# Minibinder mutations against an archaeal nucleotidyltransferase

The target is a nucleotidyltransferase from Archaea.

Target sequence: MGKTVLTGGVFDILHPGHVKLLKKGKKLAGRGGKLIVVIARDETVIGRRGRRPVFNERYRKMLVENLKPVDEAVLGYKDVDKGLRKILERFKPDIILFGYDQNELRGKVGKIVKELNLKCRLIKAPRYKFTYGYSSSDVKRMVQASLR

Starting binder: SEEQEVEVELEGGVKLRAVNTIHLEPGSPNFRLTARFERLDGEPPRLELTLTSDSEEELDDVADEIADAAQEARTIEELLAAARRIIERARRRQ

The predicted pose of the binder on its target:
């Protein structure tokens, strides 16, 4: 039986690590399952990083929802804590997949899962590394250098 | 080549890093997965497992299964047994 898998992130400049995460999510969903991706709002990113993402939230959603493993992409909420509750109530996922660096978010989601009595597995992806790797930071630096 | 890793803490305070590397073998259409289990306290790896396939996607899937098993294991023995079972199952599917 197919499962609903939920994952979330900024996905500002897509890179192979994002693709690996999303492919893992779709595999966890199984045949007939769904991978739903929550895109962080611009305001959330600015609040955490002190600067605007390269692509605004609508473009980041557009790019992600058109990736092969993704069944649906949705915008998160500016109020992350209330938004997480609404998202979990709406989608009632069987699995929530977190990136390797999302421990704080995992803690918050874990509390809400308990409060709502959801039967949901929380899974953390490994850290994906590539030879001559391109993280979002690396890509941004390379693009910035080339625009001069 | 590609690498993935997950850090886990096992019973007794043992901290491990499960590292999966996939690369194309020189002069071959085959890819090789190497799964290593490294202690974070500087000791040498306890075990190294390998799997060869002409399908990089198959090796990606096996690597993900090993990473998941590492996060669920309580002891290094449980981890290594799970990793061996995952690799043996993959070999039978070839």
């Amino acid at each position: 039986m197919g499962k609903t898998v939920l994952t979330g992130g900024v996905f500002d400049i897509l890179h192979p690590g994002h693709v690996k995460l999303l492919k893992k999510g779709k595999k966890l969903a199984g045949r007939g399952g769904k991978l739903i991706v929550v895109i962080a709002r611009d305001e959330t990113v600015i609040g955490r990083r002190g600067r605007r993402p390269v692509f605004n939230e609508r473009y980041r959603k557009m790019l992600v929802e058109n990736l092969k493993p993704v069944d649906e992409a949705v915008l998160g909420y500016k109020d992350v804590d209330k938004g997480l509750r609404k998202i979990l109530e709406r989608f009632k996922p069987d699995i929530i997949l977190f990136g390797y660096d999302q421990n704080e978010l995992r803690g918050k989601v874990g509390k809400i899962v308990k409060e709502l009595n959801l039967k949901c597995r929380l899974i953390k992806a490994p850290r994906y590394k590539f030879t001559y790797g391109y993280s979002s930071s690396d890509v941004k630096r390379m693009v910035q250098a080339s625009l001069r | 080549s590609e690498e993935q890793e997950v850090e886990v803490e096992l019973e007794g305070g043992v901290k491990l890093r499960a590292v999966n590397t996939i690369h194309l073998e020189p002069g071959s259409p085959n890819f090789r997965l190497t799964a290593r289990f490294e202690r974070l306290d500087g000791e040498p790896p306890r075990l190294e497992l390998t799997l060869t396939s002409d399908s990089e996607e198959e090796l990606d899937d096996v690597a993900d299964e090993i990473a998941d098993a590492a996060q669920e294991a309580r002891t290094i023995e449980e981890l290594l047994a799970a990793a061996r079972r995952i690799i043996e199952r993959a070999r039978r599917r070839q």

All structures and binding effects here are computed predictions, not laboratory measurements.

## Trial 1: p.Glu2Arg, p.Glu3Arg, p.Gln4His, p.Val6Ile

This variant should bind about as well as the starting design, which stays the best design so far. On the binder's first strand, Arg2 trades a salt bridge with target Lys20 for a like-charge encounter. Arg3 sits near the positive target Lys129 but keeps its backbone hydrogen bond. His4 still packs against target Pro126 and Tyr128, and Ile6 additionally reaches Lys124. New contacts, including binder Glu57 pairing with target Lys27, may offset the repulsion.

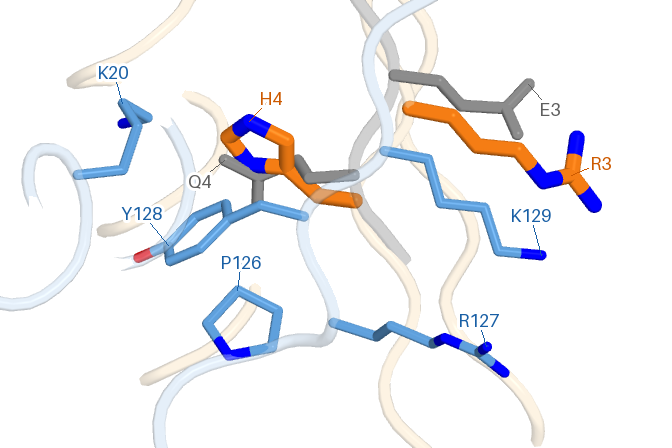
Positions of p.Gln4His and p.Glu3Arg near target Pro126, Tyr128 and Lys129, with old side chains gray, new ones orange and target residues blue. Only one of the repeated predictions is pictured each time, with dashes for its possible hydrogen bonds; the description keeps to bonds found in a majority of the models.

## Trial 2: p.Ser1Leu, p.Gln4Tyr, p.Glu5Asp, p.Asp61Ser

As far as predicted binding goes, this set is detrimental. Tyr4 adds a hydrogen bond to target Lys20, but Leu1 loses serine's side-chain bond to target Thr131. The shorter Asp5 keeps its salt bridge with target Lys129 without packing against it, and Ser61, on the binder's first helix, gives up the bridge to target Lys27. These losses plausibly outweigh the gain.

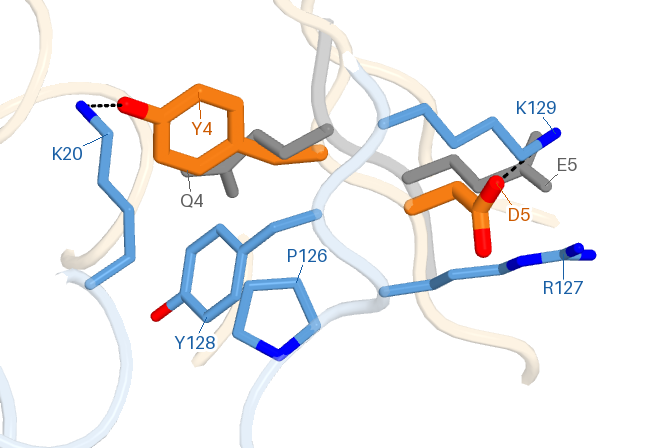
p.Gln4Tyr and p.Glu5Asp near target Lys20, Tyr128 and Lys129.

## Trial 3: p.Glu2Pro, p.Gln4Glu, p.Glu5Ser, p.His23Phe

In the predictions, this variant performs worse than the best design so far. It has no reliable placement, so only the old contacts offer clues. Glu2 and Glu5 formed salt bridges with target Lys20 and Lys129, which proline and serine cannot do. Proline may also distort the strand. Binder His23 had no stable target contact to lose.

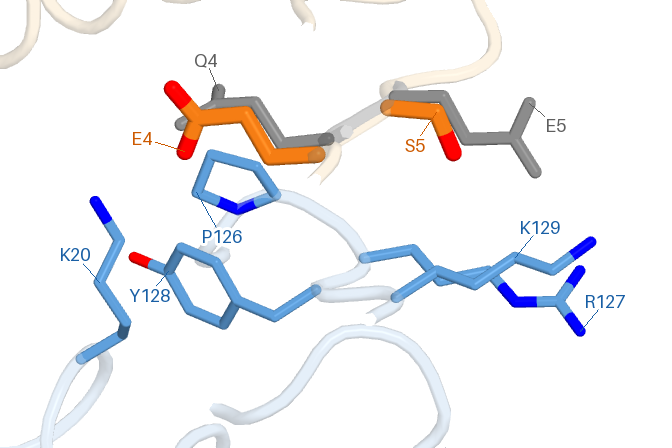
p.Gln4Glu and p.Glu5Ser with target Pro126, Tyr128 and Lys129.

## Trial 4: p.Glu3Gly, p.Asp68Trp

These mutations are expected to render the binder less potent at binding, and the modelled arrangement is uncertain. Bulky Trp68 cannot replace aspartate's salt bridge with target Lys24, while flexible Gly3 may loosen the strand where it pairs with target Lys129.

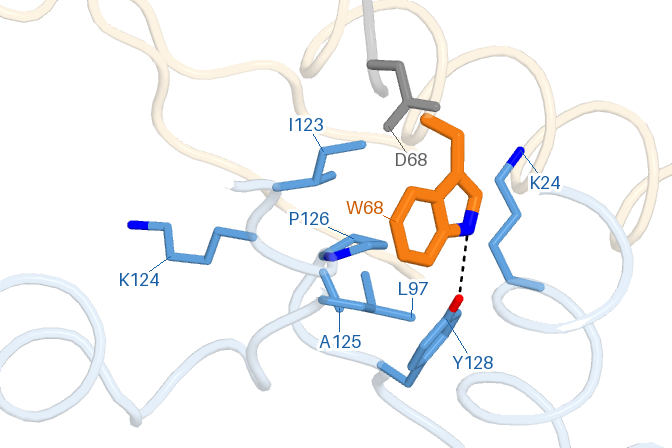
p.Asp68Trp with target Lys24, Lys124 and Pro126.

## Trial 5: p.Glu2Met, p.Glu3Arg

This pair has a neutral influence on predicted binding and is not kept. Met2 loses the salt bridge with target Lys20 but still packs against Phe130. Arg3 keeps its backbone bond to target Lys129 and adds packing there. Neither negative charge seems essential in this background.

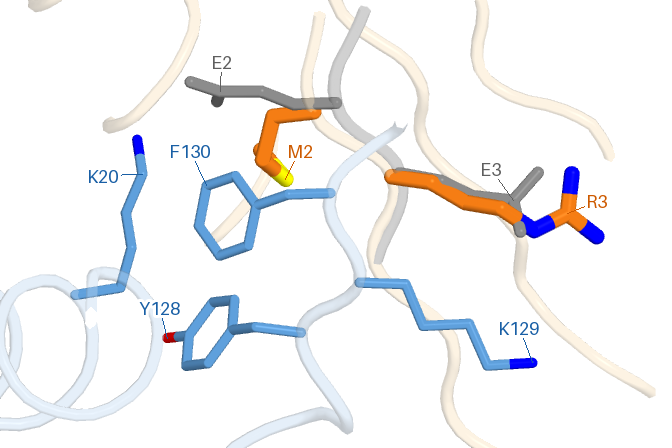
p.Glu2Met and p.Glu3Arg near target Lys20, Lys129 and Phe130.

## Trial 6: p.Gln4Asn, p.Glu5Arg

Here p.Gln4Asn and p.Glu5Arg are examined. Computed binding is essentially unaffected, so the starting design stays. Asn4 still rests against target Pro126 and Tyr128. Arg5 puts a like charge beside target Lys129 in place of a salt bridge, yet keeps the packing and the backbone bond to Arg127. Strand pairing may matter more here than charge.

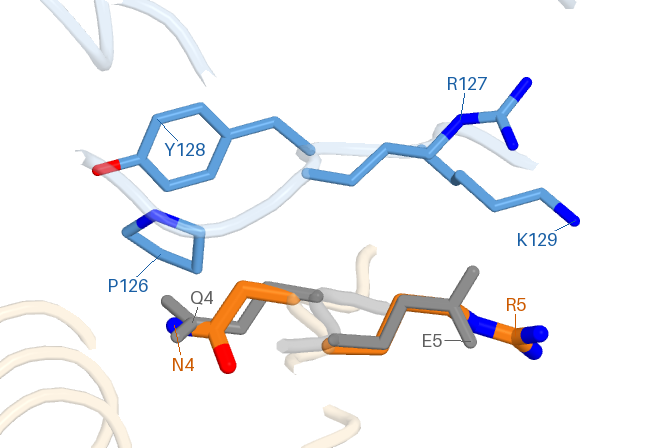
p.Glu5Arg and p.Gln4Asn along target Pro126 to Lys129.

## Trial 7: p.Ala67Tyr, p.Asp68Gly

This variant should bind less tightly than the best design so far, and its position on the target is unresolved. Small Ala67 packed against target Pro126, where tyrosine may not fit. Gly68 removes the salt bridge with target Lys24 and could destabilize the helix.

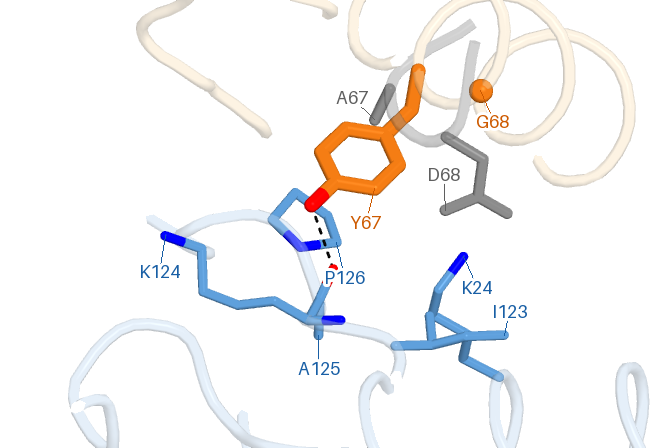
p.Ala67Tyr and p.Asp68Gly with target Lys24 and Pro126.

## Trial 8: p.Glu2Gln, p.Gln4Phe, p.Asp64Glu, p.Gln71Asn

For predicted binding, this set is highly beneficial, and it becomes the best design so far. Phe4 packs against target Lys20 as well as Pro126 and Tyr128, a surface of rings and lysine carbons that suits an aromatic side chain. On the helix, Asp64 only grazed the target, whereas the longer Glu64 packs against target Lys24 and Tyr128, forming a salt bridge with the former and a hydrogen bond with the latter.

Gln2 hydrogen-bonds to target Lys20 in place of a salt bridge, and Asn71 preserves the bond to the backbone of target Lys124. Binder Glu57 also gains a bridge to target Lys27. Phe4 and Glu64 look like the main contributors, but neither is tested alone.

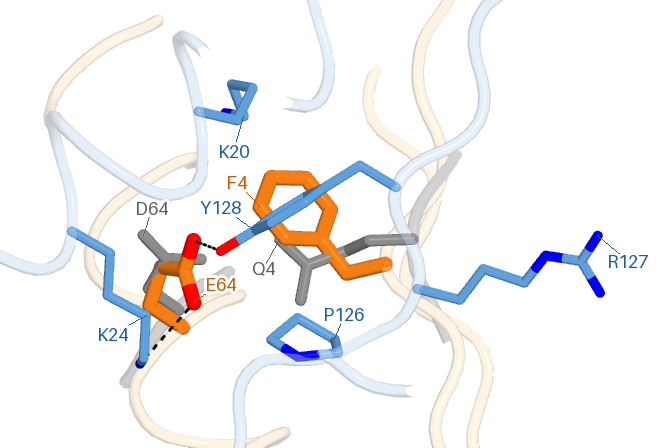
p.Gln4Phe and p.Asp64Glu near target Lys20, Lys24, Pro126 and Tyr128.

## Trial 9: p.Gln2Arg, p.Glu3Ser

Against the target, this variant is predicted to perform worse than the best design so far. Arg2 replaces the hydrogen bond to target Lys20 with a nearby like charge, and binder Glu57 loses its bridge to target Lys27. Ser3 keeps the backbone pairing. Since Arg2 was tolerated in trial 1, repulsion may be only part of the explanation.

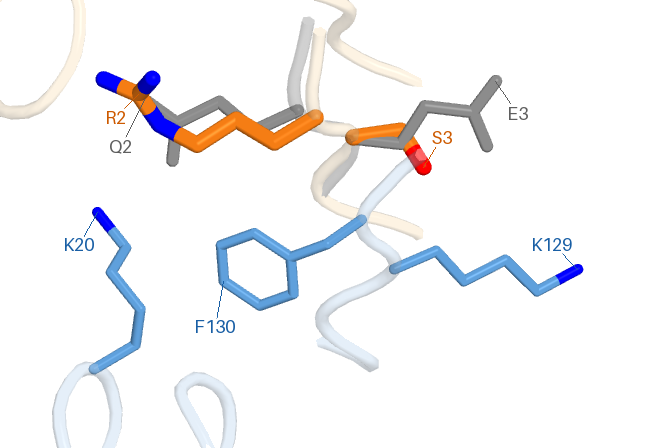
p.Gln2Arg and p.Glu3Ser near target Lys20, Lys129 and Phe130.

## Trial 10: p.Gln2Leu, p.Glu64Leu

These leucines render the binder less potent in the predictions. Both pack against the target, but Leu2 cannot hydrogen-bond to target Lys20, and Leu64 loses the polar bonds to target Lys24 and Tyr128. Binder Phe4 also loses its packing against target Lys20. Hydrophobic contact apparently does not make up for these losses.

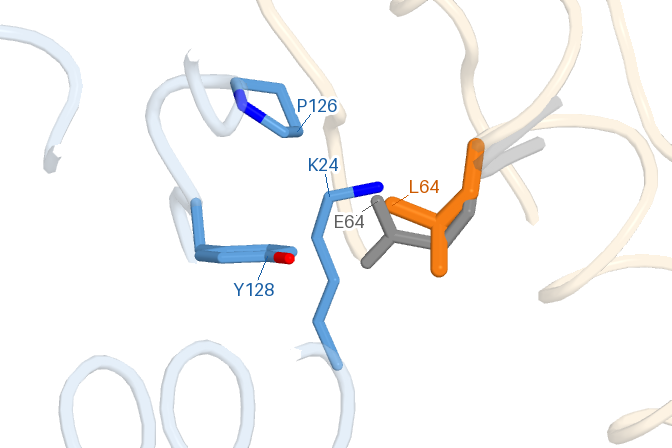
p.Glu64Leu beside target Lys24, Pro126 and Tyr128.

## Trial 11: p.Glu3Asn, p.Asp60Asn, p.Glu64Arg, p.Asp68Ser

This combination strongly disfavors predicted binding, and no dependable complex emerges. It strips the helix of acids that paired with target Lys20 (Asp60) and Lys24 (Glu64 and Asp68). Arg64 would also bring a positive charge toward Lys24, so lost charge complementarity is a likely cause.

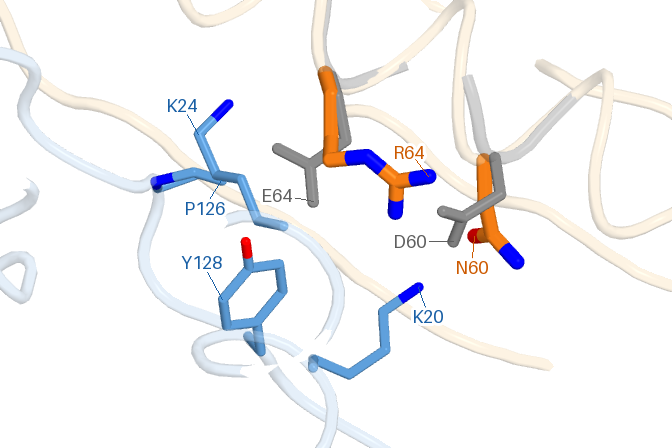
p.Glu64Arg and p.Asp60Asn near target Lys20 and Lys24, with the variant laid onto the earlier design's pose.

## Trial 12: p.Gln2Ser, p.Phe4Gln, p.Val19Asp, p.Asn71Gln

Computed binding is greatly diminished by these mutations, leaving the binder's placement unclear. Gln4 removes the ring that lay against target Lys20, Pro126 and Tyr128, and Ser2 may be too short to reach Lys20. Val19, on the binder's second strand, had no steady target contact, but aspartate there could disturb the fold.

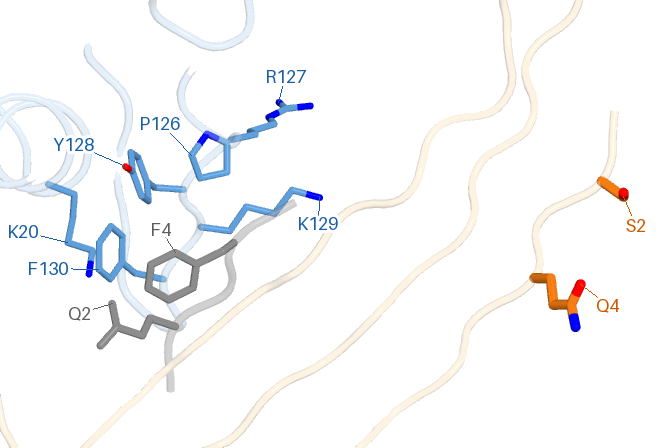
p.Phe4Gln and p.Gln2Ser near target Lys20, Tyr128 and Phe130, with the variant laid onto the earlier design's pose.

## Trial 13: p.Asn20Thr, p.Leu24Phe

This variant should bind more tightly, and it becomes the best design so far. Neither original residue, both on the binder's second strand, held a stable target contact. Phe24 now packs against Tyr134 in a target loop, plausibly extending the interface with an aromatic pairing. Thr20 stays out of steady contact, though threonine generally suits strands. Binder Glu3 also gains packing and a salt bridge with target Lys129.

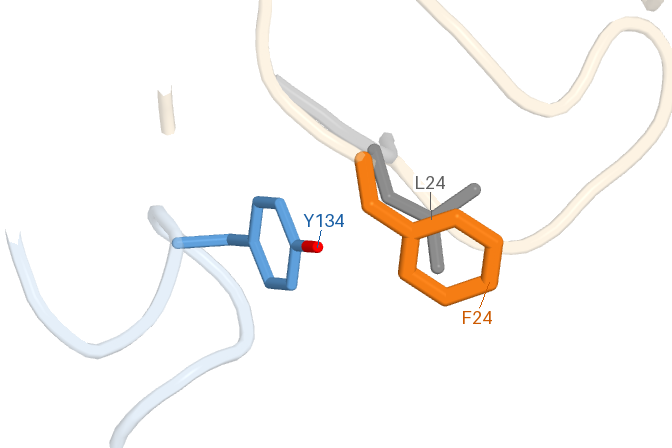
p.Leu24Phe beside target Tyr134, with the old binder laid onto the new pose.

## Trial 14: p.Glu3Gln, p.Asp60Pro, p.Asp61Gly, p.Glu64Asp

This set is highly detrimental to predicted binding. Gln3 loses the contacts with target Lys129, and the helix loses its bridges to target Lys20, Lys24 and Lys27. The binder is modelled in a different pose, with Pro60 and Asp64 contacting target Arg106. Adjacent proline and glycine probably weaken the helix as well as removing its charges.

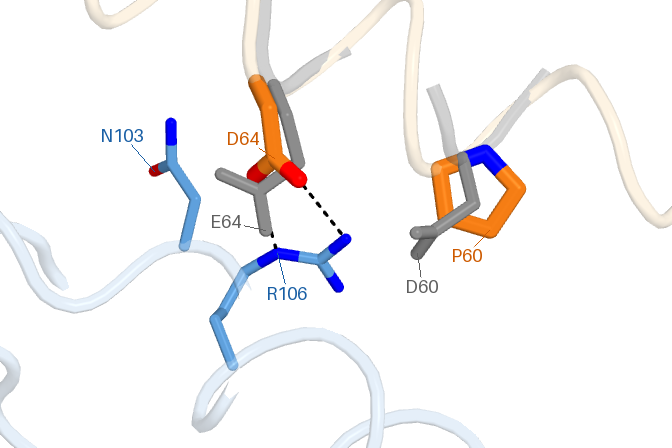
p.Glu64Asp and p.Asp60Pro near target Asn103 and Arg106, with the old binder laid onto the new pose.

## Trial 15: p.Ser1Glu, p.Phe4Tyr, p.Phe24Val, p.Asp68Ser

This variant performs worse than the best design so far in the predictions. Tyr4 keeps phenylalanine's packing and adds a hydrogen bond to target Lys20. However, Glu1 loses the side-chain bond to target Thr131, Val24 no longer reaches target Tyr134, and Ser68 only brushes target Lys24. These losses seem likelier causes than the tyrosine.

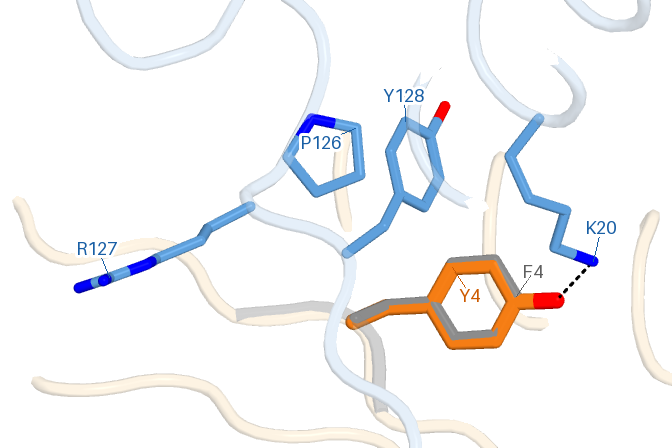
p.Phe4Tyr near target Lys20, Pro126 and Tyr128.

## Trial 16: p.Phe4Glu, p.Phe24Asp, p.Arg39Thr, p.Asn71Asp

These mutations are expected to render the binder far less potent, with no trustworthy binding mode. Acids replace the rings that packed against target Pro126, Tyr128 and Tyr134, probably a poor match for those surfaces. Asp71 lacks the amide that bonded to the backbone of target Lys124. Binder Arg39 had no lasting target contact.

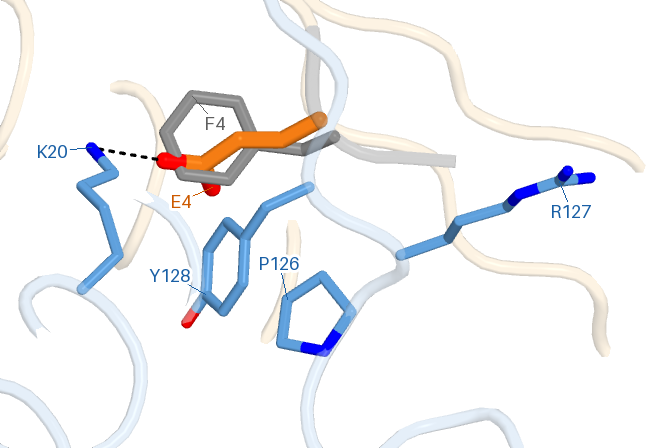
p.Phe4Glu with target Lys20, Pro126 and Tyr128.

## What the predictions favor against this target

The best design overall comes from trial 13 and is predicted to bind far better than the start, with a confidently modelled interface. It carries p.Glu2Gln, p.Gln4Phe, p.Asn20Thr, p.Leu24Phe, p.Asp64Glu and p.Gln71Asn.

Final binder: SQEFEVEVELEGGVKLRAVTTIHFEPGSPNFRLTARFERLDGEPPRLELTLTSDSEEELDDVAEEIADAANEARTIEELLAAARRIIERARRRQ

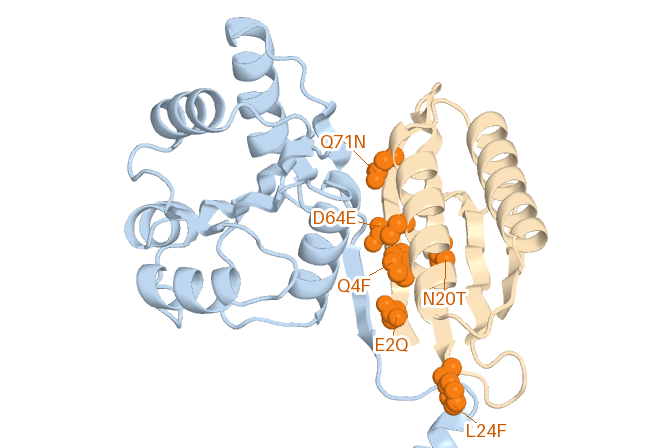
The final complex, with the target pale blue, the binder pale orange and side chains that differ from the start as orange spheres.

The predictions favor a binder strand whose positions 1, 3 and 5 pair through the backbone with target Thr131, Lys129 and Arg127. Positions 3 and 5 can tolerate arginine, at least in the starting background. Ser1 and Gln2 add hydrogen bonds to target Thr131 and Lys20. Aromatic rings suit position 4, against target Lys20, Pro126 and Tyr128, and position 24, against target Tyr134.

On the helix, the predictions favor acids at 57, 60, 61, 64 and 68, facing target Lys20, Lys24 and Lys27, with glutamate's reach at 64. Small Ala67 fits against target Pro126, and an amide at 71 meets the backbone of target Lys124.

Avoid stripping the helix's acids, replacing the aromatic rings with small or charged residues, or putting proline or glycine into the contacting strand or helix. Every trial combines mutations, so these individual preferences remain inferences.